Q: The site on bacterial nodulation protein L mixes exposed aromatic and methionine side chains with charged and polar ones, so a binder has to cover greasy surface without stranding groups that need water or a hydrogen bond. How does a 63-residue minibinder manage that?

The target is: MTNPARSAEGRARFENVQRAVRLSARLSEIGFDDLEGLNAAFSELIGKPVGQRFMVIPPFSTDCGLNITIGDNVFINQGCHFMDMGGISIGNDVMIGPKVNLVSAGHPLSPAERRNGIVARPISIGNNVWIGAAATILPGVTIADDAVVAAGAVVSRDVPAGTLVAGVPARVLKHL

The starting binder is: SRYTVDLESYAENAEFYARAFANMAGLLSPDDLLDDVDDEEIERRFQAGLELFEEWLERARAR

Backbone model:
């Protein structure tokens, strides 16, 4: 049985993914020293201007792109994937390490409901945040200002300001 | 163009980009905070990142 609203939403998501794959591939062909080209391609992907002094190292991918907002002085290292259906906001002075996954969408946990759609909850990253290589940030997480996420962490809870979190699942290990 | 970048603005933020380039080169990571790497070693890694950023900036200016 097909819900018309769900079918229209499903078609829009599919078209957004096709667009995102095409634009991500184009971005990934741009040389690292072509800063204007990279900023233009990333701006096209997210459907809005990048912030001042933006830098991304390809490859980069997203499931949509249009739900990403970024501030100034943002550095995104190679191999990152942003699942942005739930929204992803990134503040100022943020360094994102290689192969980081920002996951703002998933499926319902209930087995009975798991195949009934997407659960999307925003990820919010504040200012002066450093996210280590291969970390995964889960739906609905807020990473507050001045926080650091250690390499390989799986962050399932909000990260308090000025803390270092590490591990799977991530826990506060240090106040900075 | 609206996507024209101001490379001097990047140069004025060299401290941030020195750390970003050091991180890109594998010289700095958040795990250094867990390992209590001493300040002199952190400074050396930062300076290496700065050299990488300055080399990149020269290439970007020449393009």
């Amino acid at each position: 049985m097909t819900n018309p609203a769900r079918s229209a939403e499903g078609r829009a998501r599919f078209e957004n993914v096709q667009r995102a794959v095409r634009l991500s591939a184009r971005l990934s062909e741009i040389g690292f020293d072509d800063l204007e080209g990279l900023n233009a391609a990333f701006s096209e992907l997210i459907g809005k201007p990048v912030g001042q002094r933006f830098m991304v190292i390809p490859p980069f991918s997203t499931d949509c792109g249009l739900n990403i907002t970024i501030g100034d002085n943002v550095f995104i290292n190679q191999g990152c994937h942003f699942m942005d259906m739930g929204g992803i906001s990134i503040g100022n002075d943020v360094m994102i390490g290689p192969k980081v996954n920002l996951v703002s969408a998933g499926h319902p946990l209930s087995p009975a409901e798991r195949r009934n759609g997407i659960v999307a909850r925003p990820i919010s990253i504040g200012n002066n945040v450093w996210i280590g290589a291969a970390a995964t940030i889960l739906p609905g997480v807020t990473i507050a200002d001045d926080a650091v996420v250690a390499a390989g962490a799986v962050v399932s809870r909000d990260v308090p300001a000025g803390t270092l979190v590490a591990g799977v699942p991530a826990r506060v290990l240090k106040h900075l | 163009s609206r996507y024209t970048v101001d490379l001097e603005s990047y140069a004025e933020n060299a401290e941030f980009y020195a750390r970003a380039f050091a991180n890109m080169a594998g010289l700095l990571s958040p795990d250094d905070l867990l390992d209590d790497v001493d300040d002199e070693e952190i400074e050396r890694r930062f300076q290496a990142g700065l050299e990488l950023f300055e080399e990149w900036l020269e290439r970007a200016r020449a393009r």

A: Its first helix lies across the target's Met55, Phe75 and Met95, its second meets Trp130 and Val148, and its third reaches Phe32. All structures and effects here come from computation, not experiment. Each variant is built on the running best, initially this binder, and compared with it.

Q: Is binding better after Asn13→Asp, Asp31→Tyr and Leu33→Met in the binder, or not?

A: Not. It's predicted to be worse. Asp13 trades the target's Arg53 for a hydrogen bond to Asn73, Tyr31 adds packing on target Ala150 and Ala151, and Met33 leaves target Leu164 for Trp130 and Leu176. Polar links to the target's Arg53, Asn77 and Lys174 disappear elsewhere, which may outweigh the gains.

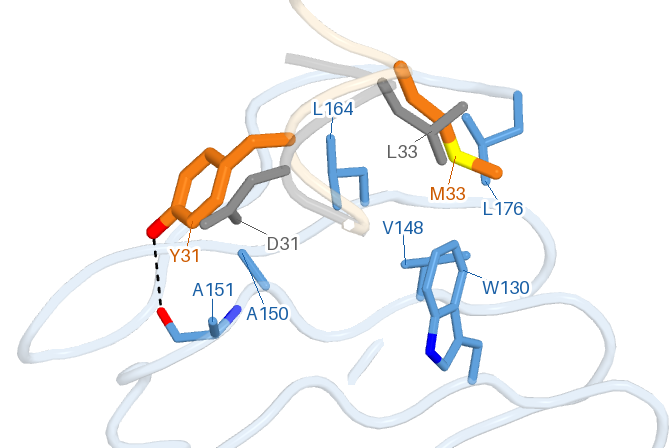
Leu33→Met and Asp31→Tyr, with old side chains gray, new ones orange, and target residues including Trp130, Ala151 and Leu164 blue. Throughout, dashed lines are the polar contacts of just the one model drawn; the text goes by what most predictions agree on, which may be fewer bonds.

Q: Do Thr4→Asp, Met24→Gln and Trp56→His weaken or strengthen binding?

A: Neither; predicted binding is steady, so the start stays. Asp4 puts a negative charge near the target's Glu36, and Gln24 loses methionine's contact with target Phe32. His56 gives up target Leu35 and Met55 but hydrogen-bonds to the Phe32 backbone. Gains and losses may cancel.

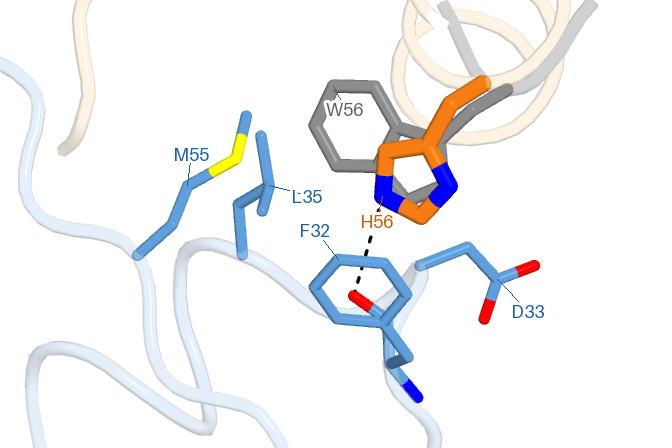
Trp56→His beside target Phe32, Asp33, Leu35 and Met55.

Q: Do Ser9→Glu, Phe16→Met and Tyr17→Arg give the target a stronger partner than the running best?

A: No, a far weaker one is predicted. The variant cannot be placed reliably, so its contacts are unknown. It removes rings that cover the target's Phe75, Met95 and Met55, a plausible cause, though no single mutation can be blamed.

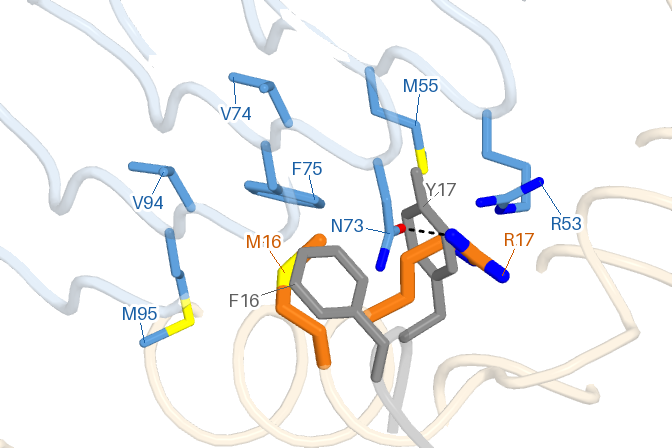
Phe16→Met and Tyr17→Arg with target Arg53, Met55, Phe75 and Met95.

Q: What's the effect of Thr4→Gly with Trp56→His?

A: Negative, by prediction. His56 makes the same exchange as before, and Gly4 only grazes the target. Binder Val5 and Asn23 lose their hydrogen bonds to target Glu36 and Asn77. Glycine may loosen the binder's opening loop, but its effect isn't isolated.

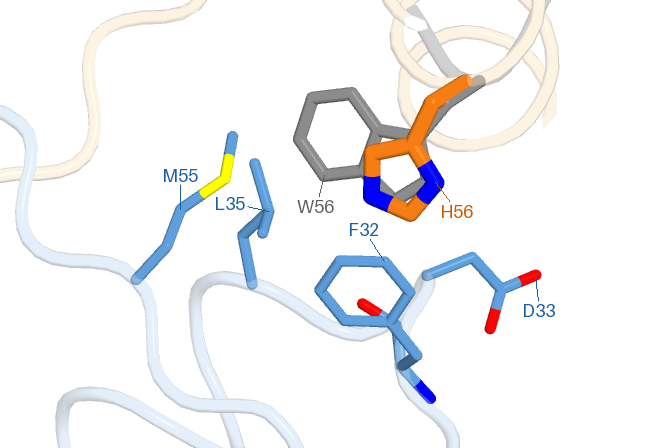
Trp56→His among target Phe32, Asp33, Leu35 and Met55.

Q: Would swapping the running best for the Met24→Val, Arg59→Asn variant improve our hit?

A: No, it's a predicted setback. Val24 keeps the target's Ile57 and Phe75 but no longer reaches Phe32, and the salt bridge from binder Asp36 to target Lys174 goes. Position 59 has no lasting contact either way. Valine is shorter than methionine and less suited to a helix, and either could matter.

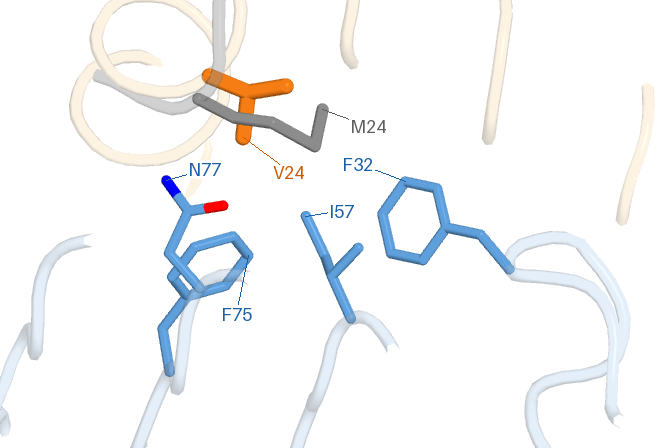
Met24→Val with target Phe32, Ile57, Phe75 and Asn77.

Q: Is binding better after Phe21→Met and Arg63→Lys, or not?

A: Not; it's modelled as worse. Met21 still touches the target's Phe32 and Met55, while Lys63 shifts the salt bridge from target Asp34 to Asp33. Binder Met24 also slips off target Phe75. A flexible chain may fill this hydrophobic spot less well than a rigid ring.

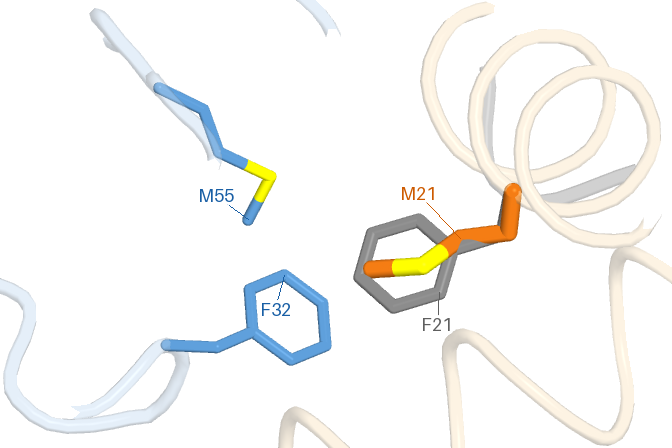
Phe21→Met beside target Phe32 and Met55.

Q: Do Tyr3→Phe, Tyr10→Met and Arg59→Gln weaken or strengthen binding?

A: They weaken it, the prediction says. Binder Tyr10 rests against target Leu35, Arg53, Phe54 and Met55, and hydrogen-bonds to Asn39 and the Phe54 backbone. Met10 keeps only Leu35. Phe3 merely brushes the helix that Tyr3 lies on, and Gln59 holds no contact. Position 10 loses most and is the likeliest cause.

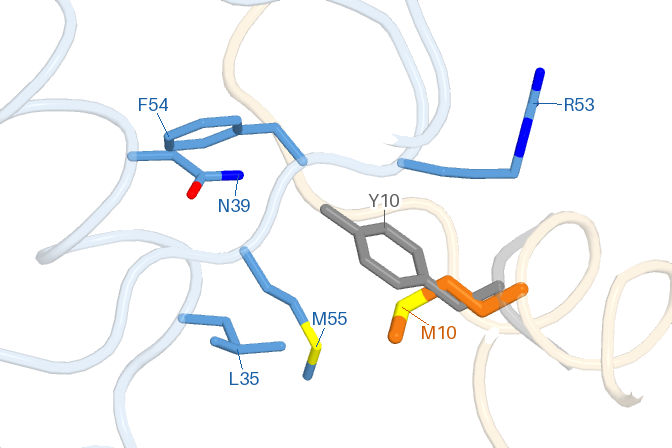
Tyr10→Met with target Leu35, Asn39, Arg53, Phe54 and Met55.

Q: Do Tyr17→Trp, Asn23→Asp and Trp56→His give the target a stronger partner?

A: Yes, a far stronger one is predicted, and all three pass into the new running best. Trp17 keeps the target's Arg53 and Met55, extends over Asn73 and Phe75, and hydrogen-bonds to Asn73 instead of the Arg53 backbone. Asp23 leaves target Asn77 for Trp130, which binder Leu28 now touches too. His56 again bonds to the target's Phe32 backbone. A broad indole with an NH donor plausibly suits a greasy patch with a polar rim, but the credit belongs to the set.

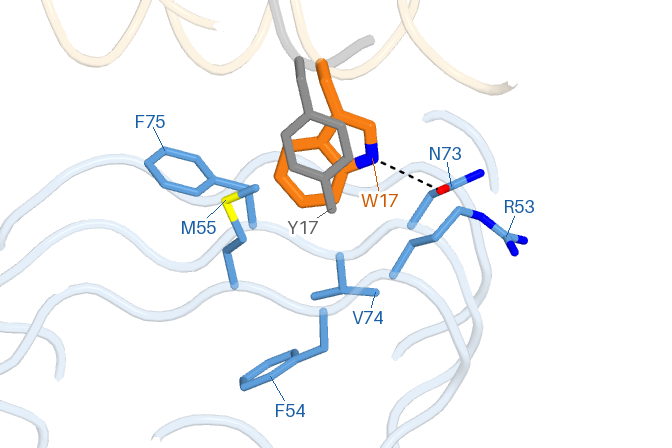
Tyr17→Trp with target Arg53, Met55, Asn73 and Phe75.

Q: What's the effect of Phe46→Val and Ala60→Val?

A: Positive, as computed, so both are carried forward. Val60 keeps alanine's contact with target Leu35 and adds Asp33, and binder Ser9 regains a hydrogen bond to target Arg53. Position 46 has no stable target contact before or after. Fuller packing at 60 may explain the gain, though 46 could act through the binder's fold.

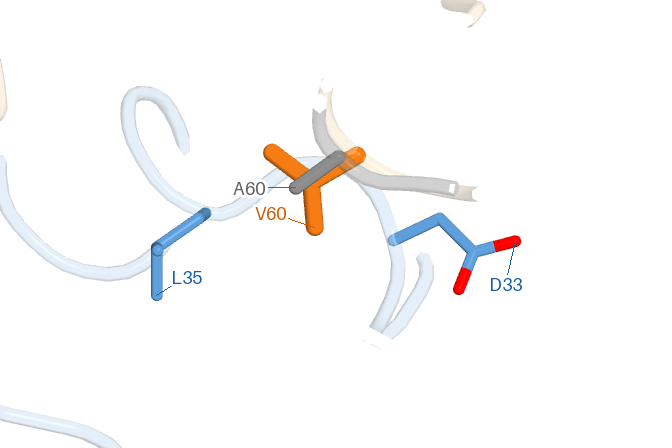
Ala60→Val beside target Asp33 and Leu35.

Q: Would switching to the Tyr10→His, Leu28→Phe, Asp31→Tyr variant improve our hit?

A: No, a large setback is predicted. His10 keeps the target's Arg53 and Met55 but loses Leu35, Phe54 and the backbone hydrogen bond. Phe28 meets target Trp130 as leucine does, and Tyr31 gains a hold on target Ala150 and Ala151. That points to position 10, where the smaller ring seems to fall short.

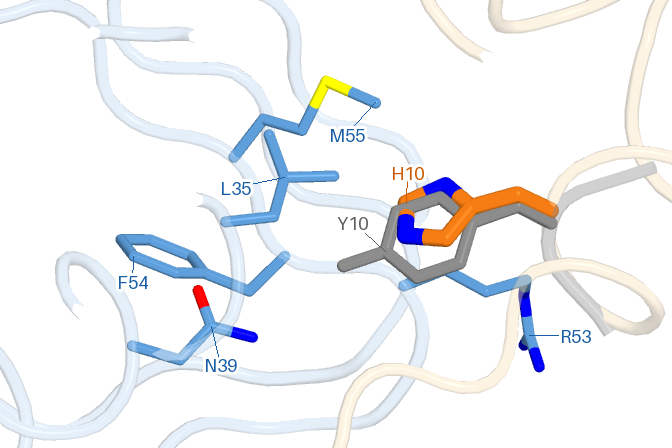
Tyr10→His with target Leu35, Asn39, Arg53, Phe54 and Met55.

Q: Is binding better after Pro30→Glu and Asp31→Arg, or not?

A: Not. It's predicted to be far worse, and no dependable bound arrangement emerges. In the running best, Pro30 nestles against the target's Trp130, Gly132 and Val148. A long, charged side chain probably suits that nonpolar surface poorly, though Arg31 may contribute.

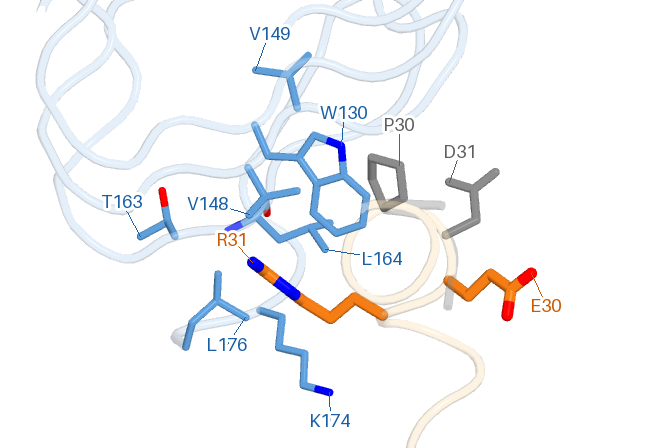
Pro30→Glu and Asp31→Arg, overlaid on the earlier design's pose, with target Trp130, Val148, Leu164 and Lys174.

Q: Do Asp31→Glu and Phe53→Leu weaken or strengthen binding?

A: Neither; it's steady in the prediction, and they aren't kept. The longer Glu31 hydrogen-bonds to the target's Ala151 backbone, and Leu53 gives up only a faint touch on target Met55. Binder Ser9 and Asn13 lose their hydrogen bonds, perhaps offsetting the new one.

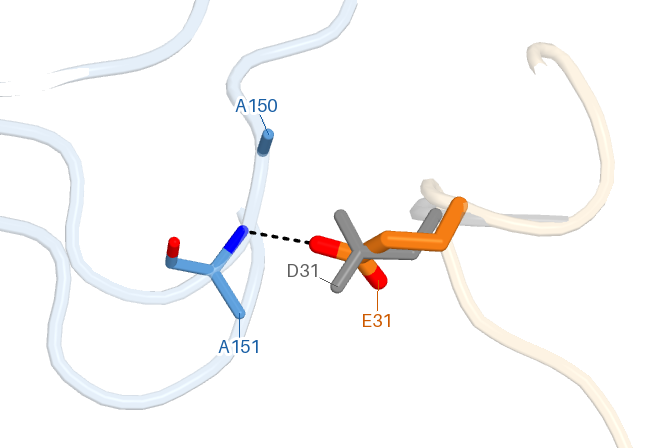
Asp31→Glu beside target Ala150 and Ala151.

Q: Does the target get a stronger partner from Ser9→Gln, Trp17→Tyr and Arg19→Phe?

A: No, a much weaker one, as modelled. Gln9 preserves the contacts with target Arg53, and Phe19 stays on target Met95. Tyr17 still covers the target's Met55 and Phe75 but loses Asn73, against which binder Asn13 also stops packing. Removing the indole may contribute, but these contacts don't fully explain so large a drop.

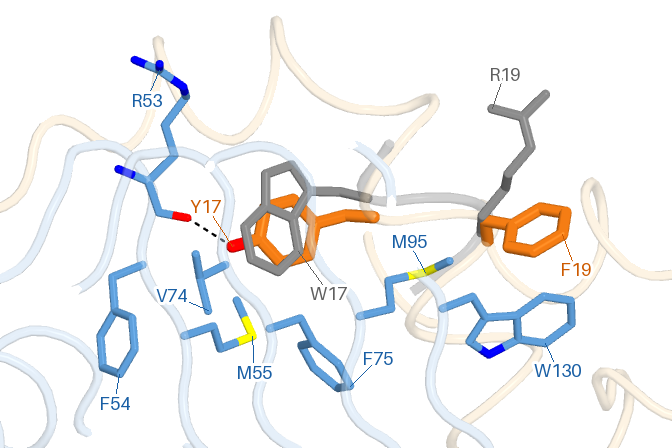
Trp17→Tyr and Arg19→Phe with target Arg53, Met55, Phe75 and Met95.

Q: What's the effect of Arg2→Lys and Trp17→Phe?

A: Neutral, by prediction, so Trp17 stays. Neither residue at position 2 settles on the target. Phe17 covers target Arg53, Met55 and Phe75 without the hydrogen bond to Asn73. That suggests the bond is dispensable and aromatic packing matters more, so its loss alone is unlikely to explain the previous variant.

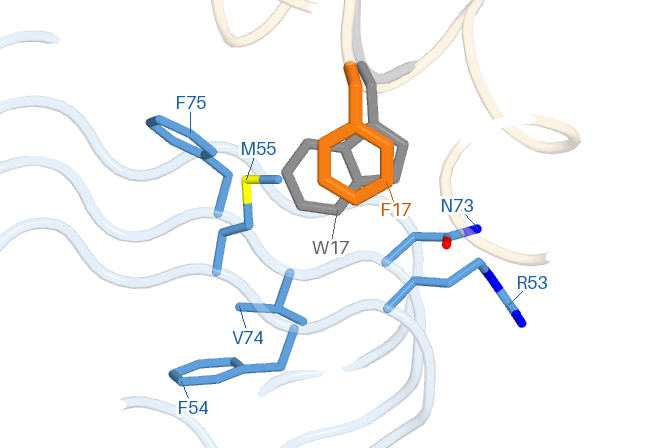
Trp17→Phe with target Arg53, Met55, Asn73 and Phe75.

Q: Would trading the running best for the Arg2→Lys, Tyr3→Trp variant improve our hit?

A: No, it's computed to be a lateral change. Trp3 keeps the target's Ala40 and Ser43 and adds Pro49, while Lys2 stays uninvolved. Extra ring area at this edge apparently buys little.

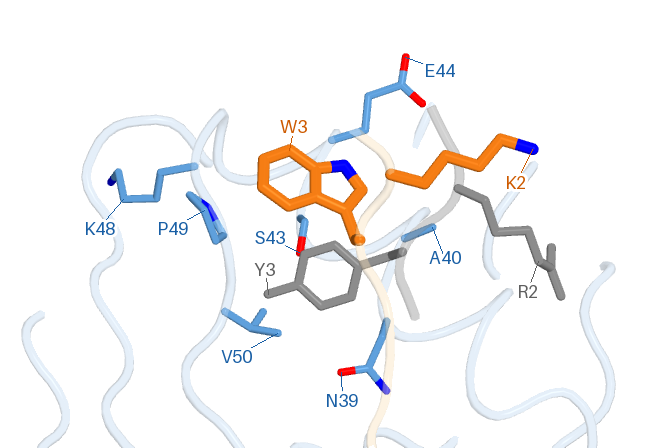
Tyr3→Trp and Arg2→Lys with target Ala40, Ser43 and Pro49.

Q: Is binding better after Tyr3→Trp with His56→Leu, or not?

A: Not; it's expected to be worse. Trp3 sits on target Ala40 and Ser43 as tyrosine does, and Leu56 touches target Phe32, Asp33 and Met55 as histidine does. Binder Tyr10 loses target Met55. Since Trp3 is tolerated in the previous variant, suspicion falls on Leu56, although its own contacts don't show why.

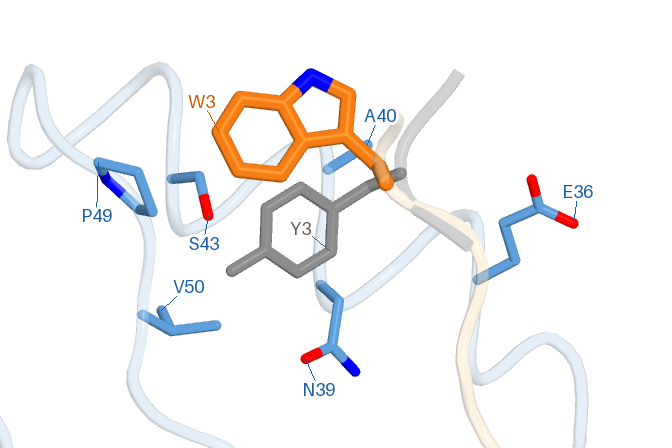
Tyr3→Trp with target Asn39, Ala40, Ser43 and Pro49.

Q: Do Ser9→Asp and Val60→Ile weaken or strengthen binding?

A: Neither; modelled binding holds steady, and the running best stands. Asp9 replaces serine's hydrogen bond to target Arg53 with a salt bridge, and Ile60 meets the same target Asp33 and Leu35 as valine. Pairing charges means stripping water from them, which may cancel the attraction.

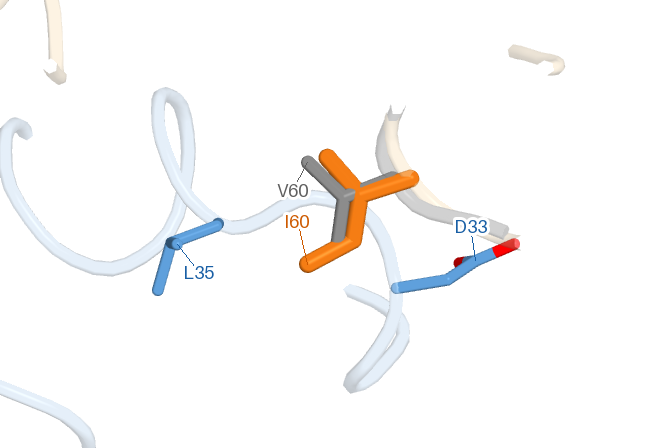
Val60→Ile beside target Asp33 and Leu35.

Q: Do Tyr10→His and Trp17→Asp give the target a stronger partner?

A: No, a far weaker one is predicted. His10 again loses the target's Leu35 and Phe54, and Asp17 retains just a glancing contact with target Met55. Although the target's Arg53 is nearby, no salt bridge appears. A small carboxylate seems a poor substitute for a ring over this hydrophobic surface.

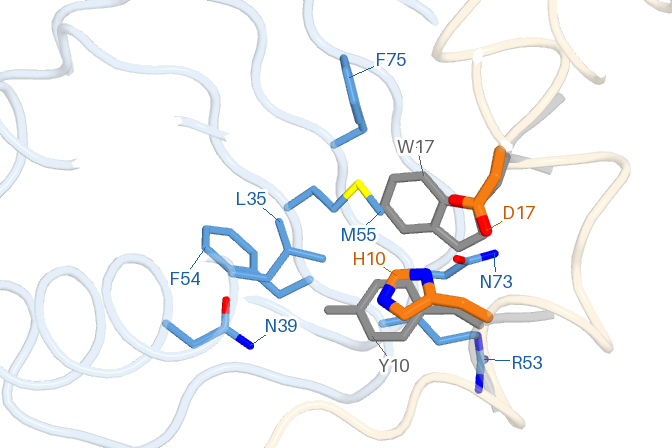
Tyr10→His and Trp17→Asp with target Leu35, Arg53, Phe54, Met55 and Phe75.

Q: Which design comes out best overall?

A: The one carrying Tyr17→Trp, Asn23→Asp, Phe46→Val, Trp56→His and Ala60→Val. It is predicted to bind far better than the start, and its interface is modelled with confidence.

Its sequence is: SRYTVDLESYAENAEFWARAFADMAGLLSPDDLLDDVDDEEIERRVQAGLELFEEHLERVRAR

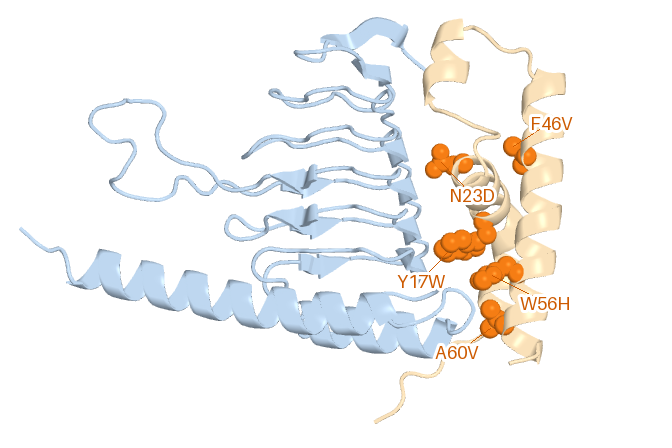
The whole final complex, with the target pale blue, the binder pale orange, and side chains that differ from the start as orange spheres.

Q: So what does this target want from a binder?

A: The predictions favor an aromatic face on the first helix. That means tyrosine at 10, spanning target Leu35 and Met55 while bonding to the Phe54 backbone, and tryptophan or phenylalanine at 17 over target Met55 and Phe75. Binder Phe16, Phe21 and Met24 extend that cover toward the target's Met95 and Phe32. On the second helix, compact Pro30 fits against target Trp130 and Val148, with binder Leu33 and Leu34 covering nearby leucines.

Around that core, they favor His56 beside target Phe32 and Asp33 when it comes with Trp17 and Asp23, and valine or isoleucine at 60 against target Leu35. Binder Asp36, Arg59 and Arg63 supply salt bridges at the rim. Tryptophan at 3, aspartate at 9 and glutamate at 31 appear tolerated without predicted gain.

The mutations come in groups, so these preferences are inferences. With that caution, the predictions argue against leucine at 56, valine at 24 and glycine at 4, and most of all against replacing the central aromatic rings or Pro30 with smaller, more flexible or charged side chains.